Side-chain changes in a minibinder against human CPPED1

The target was human serine/threonine-protein phosphatase CPPED1: MSAAEAGGVFHRARGRTLAAFPAEKESEWKGPFYFILGADPQFGLIKAWSTGDCDNGGDEWEQEIRLTEQAVQAINKLNPKPKFFVLCGDLIHAMPGKPWRTEQTEDLKRVLRAVDRAIPLVLVSGNHDIGNTPTAETVEEFCRTWGDDYFSFWVGGVLFLVLNSQFYENPSKCPSLKQAQDQWLDEQLSIARQRHCQHAIVFQHIPLFLESIDEDDDYYFNLSKSTRKKLADKFIHAGVKVVFSGHYHRNAGGTYQNLDMVVSSAIGCQLGRDPHGLRVVVVTAEKIVHRYYSLDELSEKGIEDDLMDLIKKK

The starting design was an 88-residue minibinder: SMKVEIEIRADSPETLEEIIETVKEIAENLGLKVEITREGDTVRVEIKNVERELLRMAFSLIIREANRLGAKVEFRIEVDGKTIPWTR

Computed backbone of the complex, before any changes:
């Protein structure tokens, strides 16, 4: 085995699809169902943050290991099982070419192998996984390690789109790759309109915005105003209901017309006062309901009764 | 070497005090040395000799807080003595 092909990491996205969810079996409504969203385990950031060297620091990540193991144990206890577990980018801290990247990668793979085999993993690329300014080479490395950087899949009549949002932040060293994603995205959004899917949902690491579509550019945590408006308008036209993101290491979000932007806080290092946690996302025929749980809450008490009632409806 | 100067202007003294406290919190949490000065309706924050990724996060957090409080923000980024636009 290359470390990437070990049977302990579930299905990797290939060919712009995810084999765990064959489209022919998932194209019809089969809800309600739920999935778990986490973001930014980012092995190495806690140490790098505490030392003030986020470019080269992060030579230990034991706390991120413990937090991510806690997340995995919490997920494994859930009954009924979630349909999948999505990690919404910044899997590790070390960017391409930086020290400790291989070790952080192998430790995260080891921790993720403990996820219940019945729960597929969905992996989203973040700026630390492919670089702030991705190249063909850094994208290829990500794809060898984790699977495709953008792809789609169906679960119970719902179309899920995973985007490489770094192409929208800085495509300057890979403009043809951005163009390929744009063409692919337009095709997927056309499918969403034509198929009358129950819902369409986007995962991308960088939020469109943190509070409002009209907010000022912050030059790191949101996408530029022109870019986020173009994307939001495409999503709305296609009937996308919600975008889920990480990157901010804080819970945030807002609504633009009928599109929700949901920013979920971190499993790993926090930049604010949120607890380390996971987001439970329940999909019903009518709506998408979500709630952020601390790892301690989810481990000790599980999912609250009102959400569980939605999950168990016939 | 990278340096960022941020100029934050607000009509309310309470807003400026809140911004100063937020900048101090960000600097403390990130282990940064910042220079904060206040003249009238203006707070100036200077961050220098900081790693590039840490600067991105600190700068963005400061900008967001100032904008949330309705302050007007101008900034200048200097690399090796030369002023440049923020491009990422």
């Amino acid at each position: 085995m290359s470390a990437a092909e070990a049977g302990g990491v579930f299905h990797r996205a290939r060919g712009r699809t995810l084999a765990a969810f064959p489209a022919e079996k998932e194209s019809e409504w089969k809800g309600p169902f739920y999935f778990i969203l986490g973001a930014d385990p980012q092995f190495g950031l806690i140490k790098a943050w505490s030392t003030g060297d986020c470019d080269n620091g992060g030579d230990e990540w034991e706390q991120e290991i413990r937090l991510t193991e806690q997340a995995v144990q919490a997920i494994n206890k859930l009954n009924p099982k979630p349909k999948f577990f999505v990690l919404c980018g910044d899997l590790i801290h070390a960017m391409p070419g930086k020290p400790w990247r291989t070790e952080q990668t192998e430790d995260l793979k080891r921790v993720l192998r403990a996820v219940d085999r019945a729960i597929p993993l969905v992996l989203v690329s973040g700026n630390h996984d492919i670089g702030n300014t991705p190249t063909a080479e850094t994208v290829e490395e990500f794809c060898r390690t984790w699977g495709d950087d953008y792809f789609s899949f169906w679960v119970g009549g719902v179309l899920f789109l995973v985007l490489n949002s770094q192409f929208y932040e800085n495509p300057s060293k890979c403009p043809s790759l951005k163009q390929a994603q744009d063409q692919w995205l337009d095709e997927q959004l056309s499918i969403a309109r034509q198929r009358h899917c129950q819902h369409a949902i986007v995962f991308q690491h960088i939020p469109l915005f943190l509070e409002s579509i009209d907010e000022d550019d912050d030059y790191y945590f949101n996408l530029s105003k022109s870019t986020r408006k173009k994307l939001a308008d495409k999503f709305i036209h296609a009937g996308v209901k919600v975008v889920f993101s990480g990157h901010y290491h804080r819970n945030a979000g807002g609504t633009y017309q009928n599109l929700d932007m949901v920013v979920s806080s971190a499993i790993g290092c926090q930049l604010g006062r949120d607890p380390h946690g996971l987001r439970v996302v329940v999909v019903t025929a009518e709506k998408i309901v979500h709630r952020y749980y601390s790892l301690d809450e989810l481990s000790e008490k599980g999912i609250e009764d009102d959400l569980m009632d939605l999950i168990k409806k016939k | 070497s990278m340096k960022v100067e941020i100029e934050i202007r607000a009509d309310s003294p309470e807003t400026l005090e809140e911004i100063i406290e937020t900048v101090k919190e960000i600097a403390e949490n990130l282990g940064l040395k910042v220079e904060i000065t206040r003249e009238g309706d203006t707070v100036r924050v200077e961050i220098k000799n900081v790693e590039r990724e840490l600067l991105r996060m600190a700068f963005s957090l400061i900008i967001r807080e100032a904008n949330r409080l309705g302050a007007k923000v101008e900034f200048r980024i200097e690399v090796d003595g030369k002023t440049i636009p923020w491009t990422r």

All structures and outcomes described here were predicted by computation, and none was measured.

In the first trial, the binder change Thr87Trp left computed binding about the same. Thr87, in a loop, had no consistent contact with the target, and the much larger indole only grazed target Tyr219. The starting design remained the parent sequence.

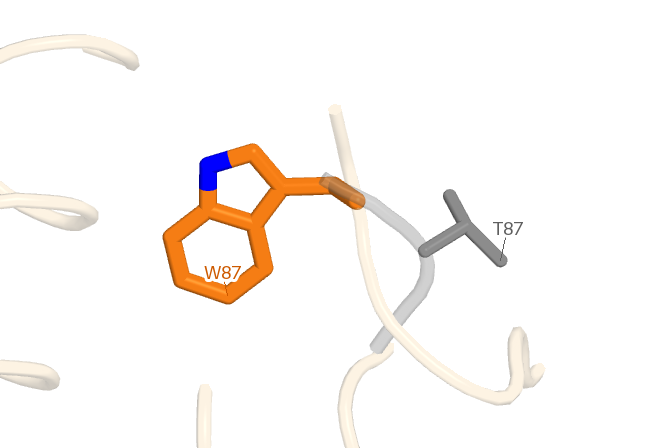
Thr87Trp, with the old side chain gray and the new one orange; target residues, blue in close-ups, are too distant to be drawn here. Each close-up shows one of several predicted models, with close polar atoms joined by dashes; the description keeps to bonds found in a majority of the models.

Thr22Tyr, in helix 1, was predicted to improve binding. Threonine had made no lasting target contact, whereas tyrosine reached just far enough to brush target Arg250. Elsewhere, binder Glu53 gained packing on target Met95, and binder Glu51 drew away from the like charge of target Asp53. The light touch at Arg250 hardly explained the gain by itself. Tyr22 entered the parent sequence.

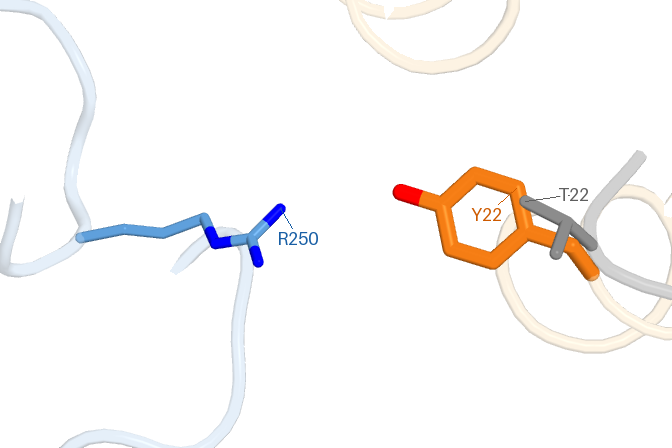
Thr22Tyr with target Arg250.

Leu54Tyr, in helix 2, was computed to be neutral and was not kept. Leucine had rested against target Ala48, Trp49, Gly52 and Cys54, while tyrosine packed against and hydrogen-bonded to Cys54 and Asp55. The new polar contacts may only have offset the lost packing and the separation of binder Glu53 from target His128.

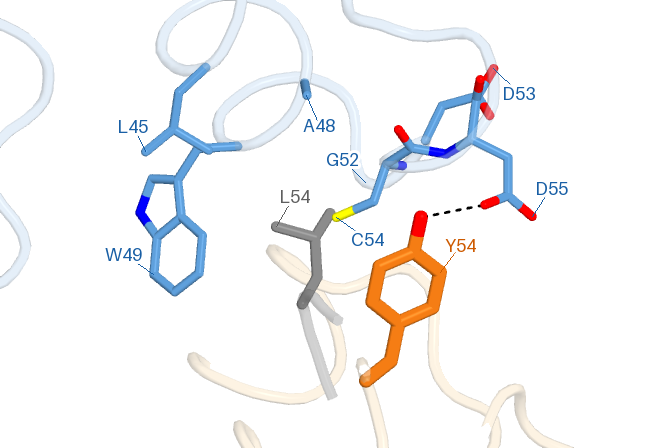
Leu54Tyr with target Ala48, Trp49, Gly52, Cys54 and Asp55.

The loop change Glu51Asn made no appreciable difference to predicted binding. Glutamate had packed against target Cys54, and the shorter, neutral amide only skimmed target Asp53, Cys54 and Asp55. Removing a negative charge beside this acidic loop was apparently not enough to help, and Glu51 stayed.

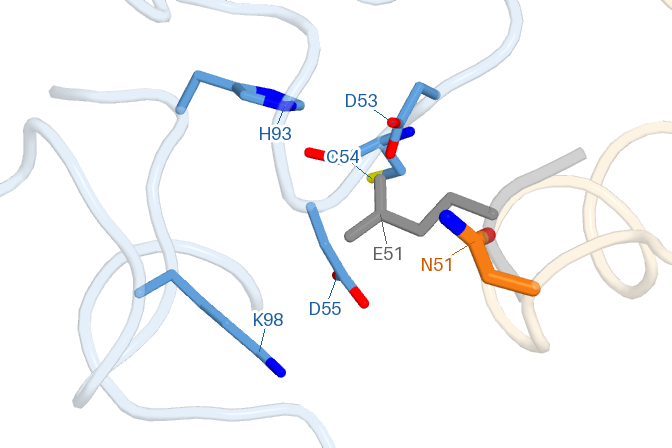
Glu51Asn with target Asp53, Cys54, Asp55, His93 and Lys98.

With Ala58Ile, in helix 2, computed binding went down. Alanine had scarcely reached target Trp49. Isoleucine packed against it, but binder Leu54 lost its contact with target Cys54, and binder Arg88 left target Leu223 and Ser224. The branched side chain may have shifted the way the binder sat, costing more than it added. Alanine was retained.

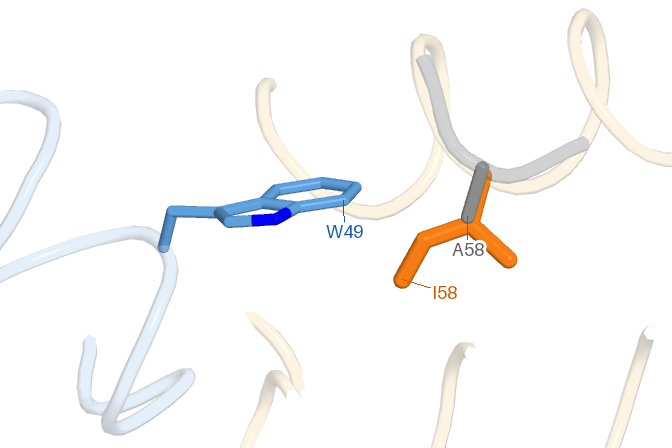
Ala58Ile with target Trp49.

The next trial, Glu51Asp, was computed to be favorable. Where glutamate had simply leaned on target Cys54, aspartate packed against target Asp53 and Cys54 and hydrogen-bonded to the backbone of Cys54 and Asp55. These bonds seemed to outweigh the closeness of the target's negative charges. Since the similarly sized asparagine had brought no gain, the likely advantage was a carboxylate held at a suitable distance to accept bonds from backbone amides. Asp51 was carried forward.

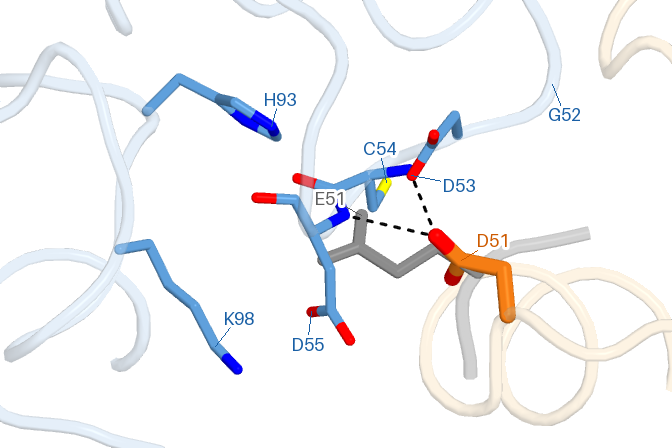
Glu51Asp with target Gly52 through Asp55, His93 and Lys98.

Asp51Phe was predicted to impair binding severely. The ring lay against target Asp55 but could not replace aspartate's hydrogen bonds to the target backbone, and binder Glu53, Met57 and Phe59 lost packing on target Cys54, Phe221 and Tyr219, respectively. Relief from charge repulsion appeared to be poor compensation, and the parent sequence kept Asp51.

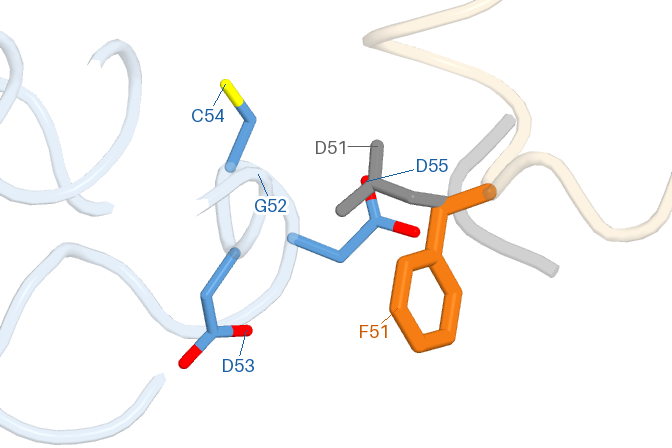
Asp51Phe with target Gly52, Asp53, Cys54 and Asp55.

Computed binding held level with Asn67Lys, in helix 2. Lysine turned a marginal contact with target Asp216 into a salt bridge. Such pairs often yield little when exposed, because both charges are already well solvated, which may have been the case here. The change was set aside.

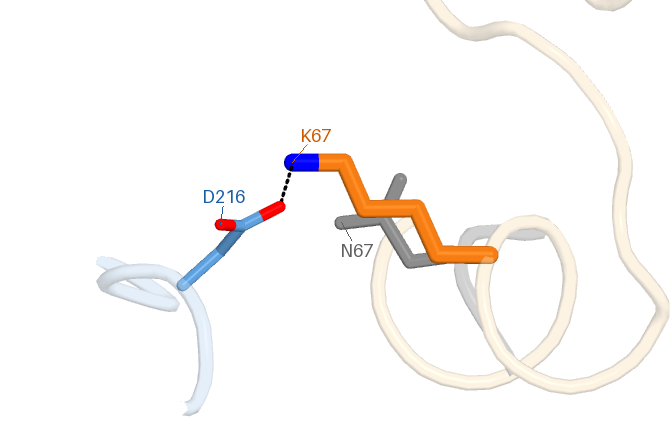
Asn67Lys with target Asp216.

Leu61Val, also in helix 2, raised computed binding. Valine kept leucine's contacts with target Phe221 and Leu271 and added Arg250. Helix 1 also engaged: binder Tyr22 packed against target Arg273, binder Glu25 formed a salt bridge with the same arginine, and binder Ile26 met target Gly272. The smaller side chain plausibly let this face settle closer, although binder Asp51 and Ser60 lost their bonds to the backbone of target Asp55 and Asp218, respectively. Val61 joined the parent sequence.

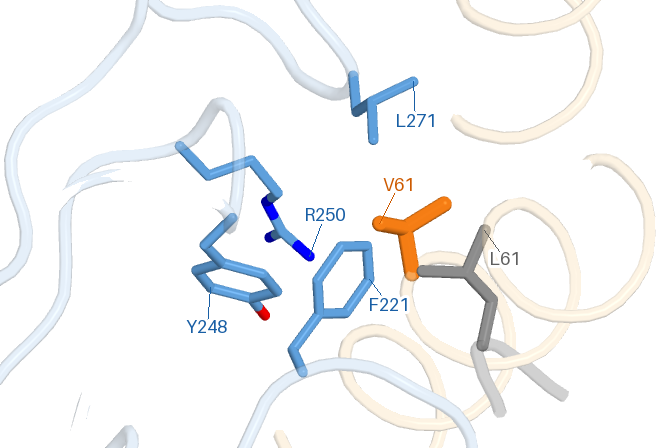
Leu61Val with target Phe221, Tyr248, Arg250 and Leu271.

Asn29Lys, in helix 1, had essentially no effect on predicted binding and was not adopted. Asparagine had lacked a stable partner, while lysine lay along target Leu271 and Gly272 and hydrogen-bonded to the backbone of Gln270 and Gly272. Binder Gly31 and Ser60 gained contacts, but binder Tyr22, Ile26 and Leu32 lost packing, so the exchange may have balanced out.

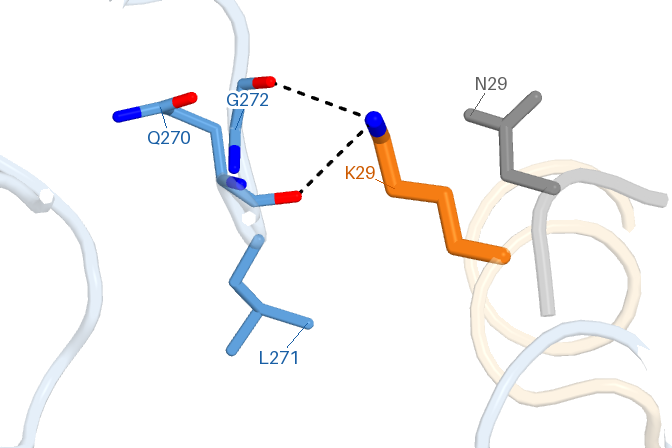
Asn29Lys with target Gln270, Leu271 and Gly272, the old binder overlaid on the new pose.

Asn29Leu was computed to be slightly favorable. Unlike asparagine, leucine packed against target Leu271. The main shifts elsewhere matched those seen with lysine, including a backbone hydrogen bond between binder Gly31 and target Trp49. The small advantage therefore probably came from meeting Leu271 with a wholly nonpolar side chain. Leu29 was kept.

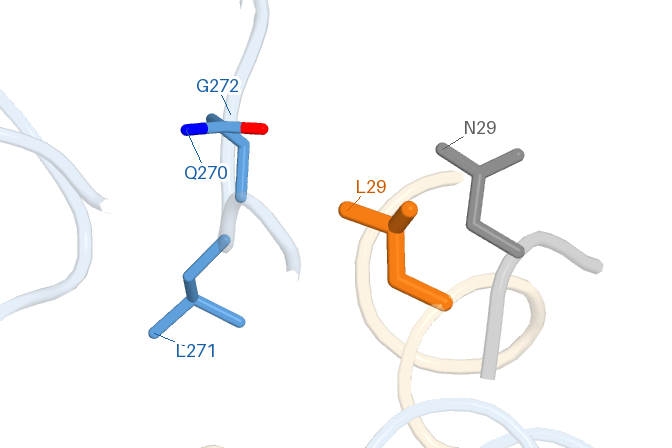
Asn29Leu with target Gln270, Leu271 and Gly272, the old binder overlaid on the new pose.

In the Leu54Trp trial, computed binding fell sharply. Leucine in the parent sequence touched target Gly52 and Cys54, and the indole spread further, onto Ala48, Trp49 and Asp53. However, binder Asp51 lost its bond to the backbone of target Cys54, and binder Leu30 parted from target Leu271. Tyrosine had been tolerated in an earlier parent sequence, so the still larger tryptophan may have exceeded the available room. Leu54 stayed.

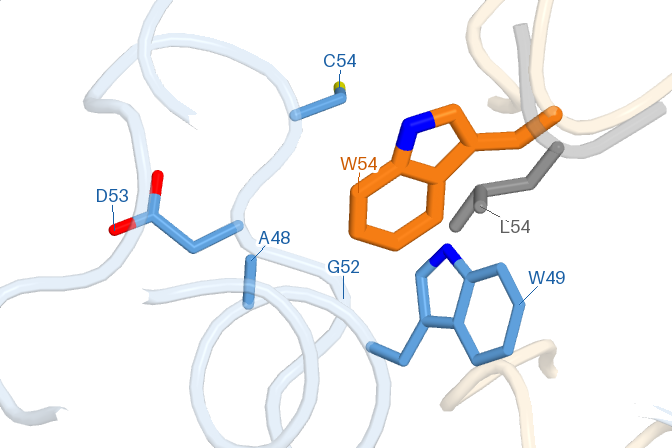
Leu54Trp with target Ala48, Trp49, Gly52, Asp53 and Cys54.

Ile26Leu, in helix 1, was predicted to leave binding much as it was. Isoleucine had made glancing contact with target Arg250 and Leu271, and leucine only with Leu271, suggesting that neither isomer contributed much directly. Binder Tyr22 and Glu25 lost their bonds to target Arg250 and Arg273 without evident cost. The parent sequence was unchanged.

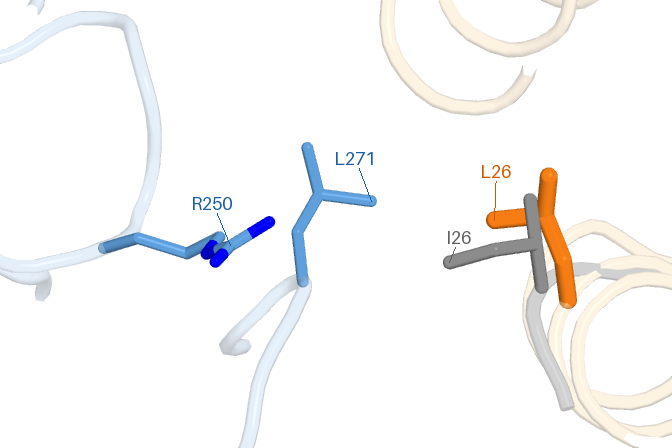
Ile26Leu with target Arg250 and Leu271.

Asp51Val was computed to be strongly unfavorable and was dropped. Aspartate had hydrogen-bonded to the backbone of target Cys54, which a valine side chain cannot do. This variant could not be placed reliably on the target, so its contacts were uncertain and the missing bond was only a likely explanation.

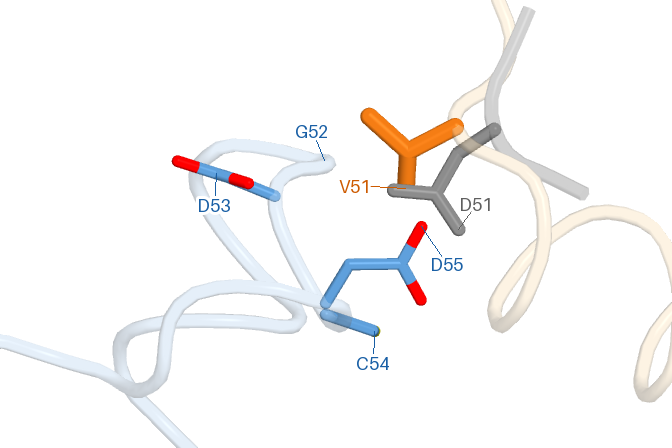
Asp51Val with target Gly52, Asp53, Cys54 and Asp55.

The best design overall combined Thr22Tyr, Asn29Leu, Glu51Asp and Leu61Val. Its interface was modelled with confidence, and its predicted binding was far better than that of the starting design.

Its sequence was: SMKVEIEIRADSPETLEEIIEYVKEIAELLGLKVEITREGDTVRVEIKNVDRELLRMAFSVIIREANRLGAKVEFRIEVDGKTIPWTR

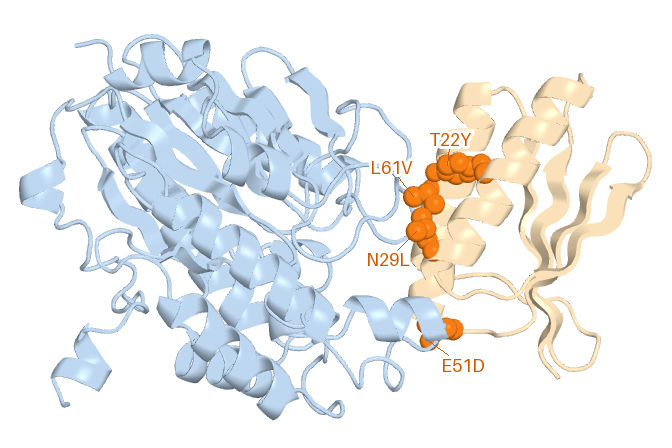
The final complex, with the target pale blue, the binder pale orange and the side chains that differ from the start as orange spheres.

The predictions favored an interface carried by binder helix 2. Its nonpolar Met57, Phe59 and Ile63 lay against an aromatic surface formed by target Trp49 and Tyr219 through Phe221. Binder Glu53 hydrogen-bonded to target Asn132 and Tyr220, while binder Arg64 and the terminal Arg88 paired with acidic target residues among Glu169, Glu215 and Asp218. These positions were not varied, so their importance was inferred from contacts alone.

Among the positions tested, the predictions favored aspartate at binder position 51 to bond with the backbone of target Cys54, a compact hydrophobic residue at 61 against target Phe221, tyrosine at 22 toward target Arg250 and, more weakly, leucine at 29 against target Leu271. Lysine at 29 or 67 added polar contacts without predicted benefit. The changes to avoid were hydrophobic replacements for Asp51, tryptophan in place of Leu54, and the extra bulk of isoleucine at 58 beside target Trp49.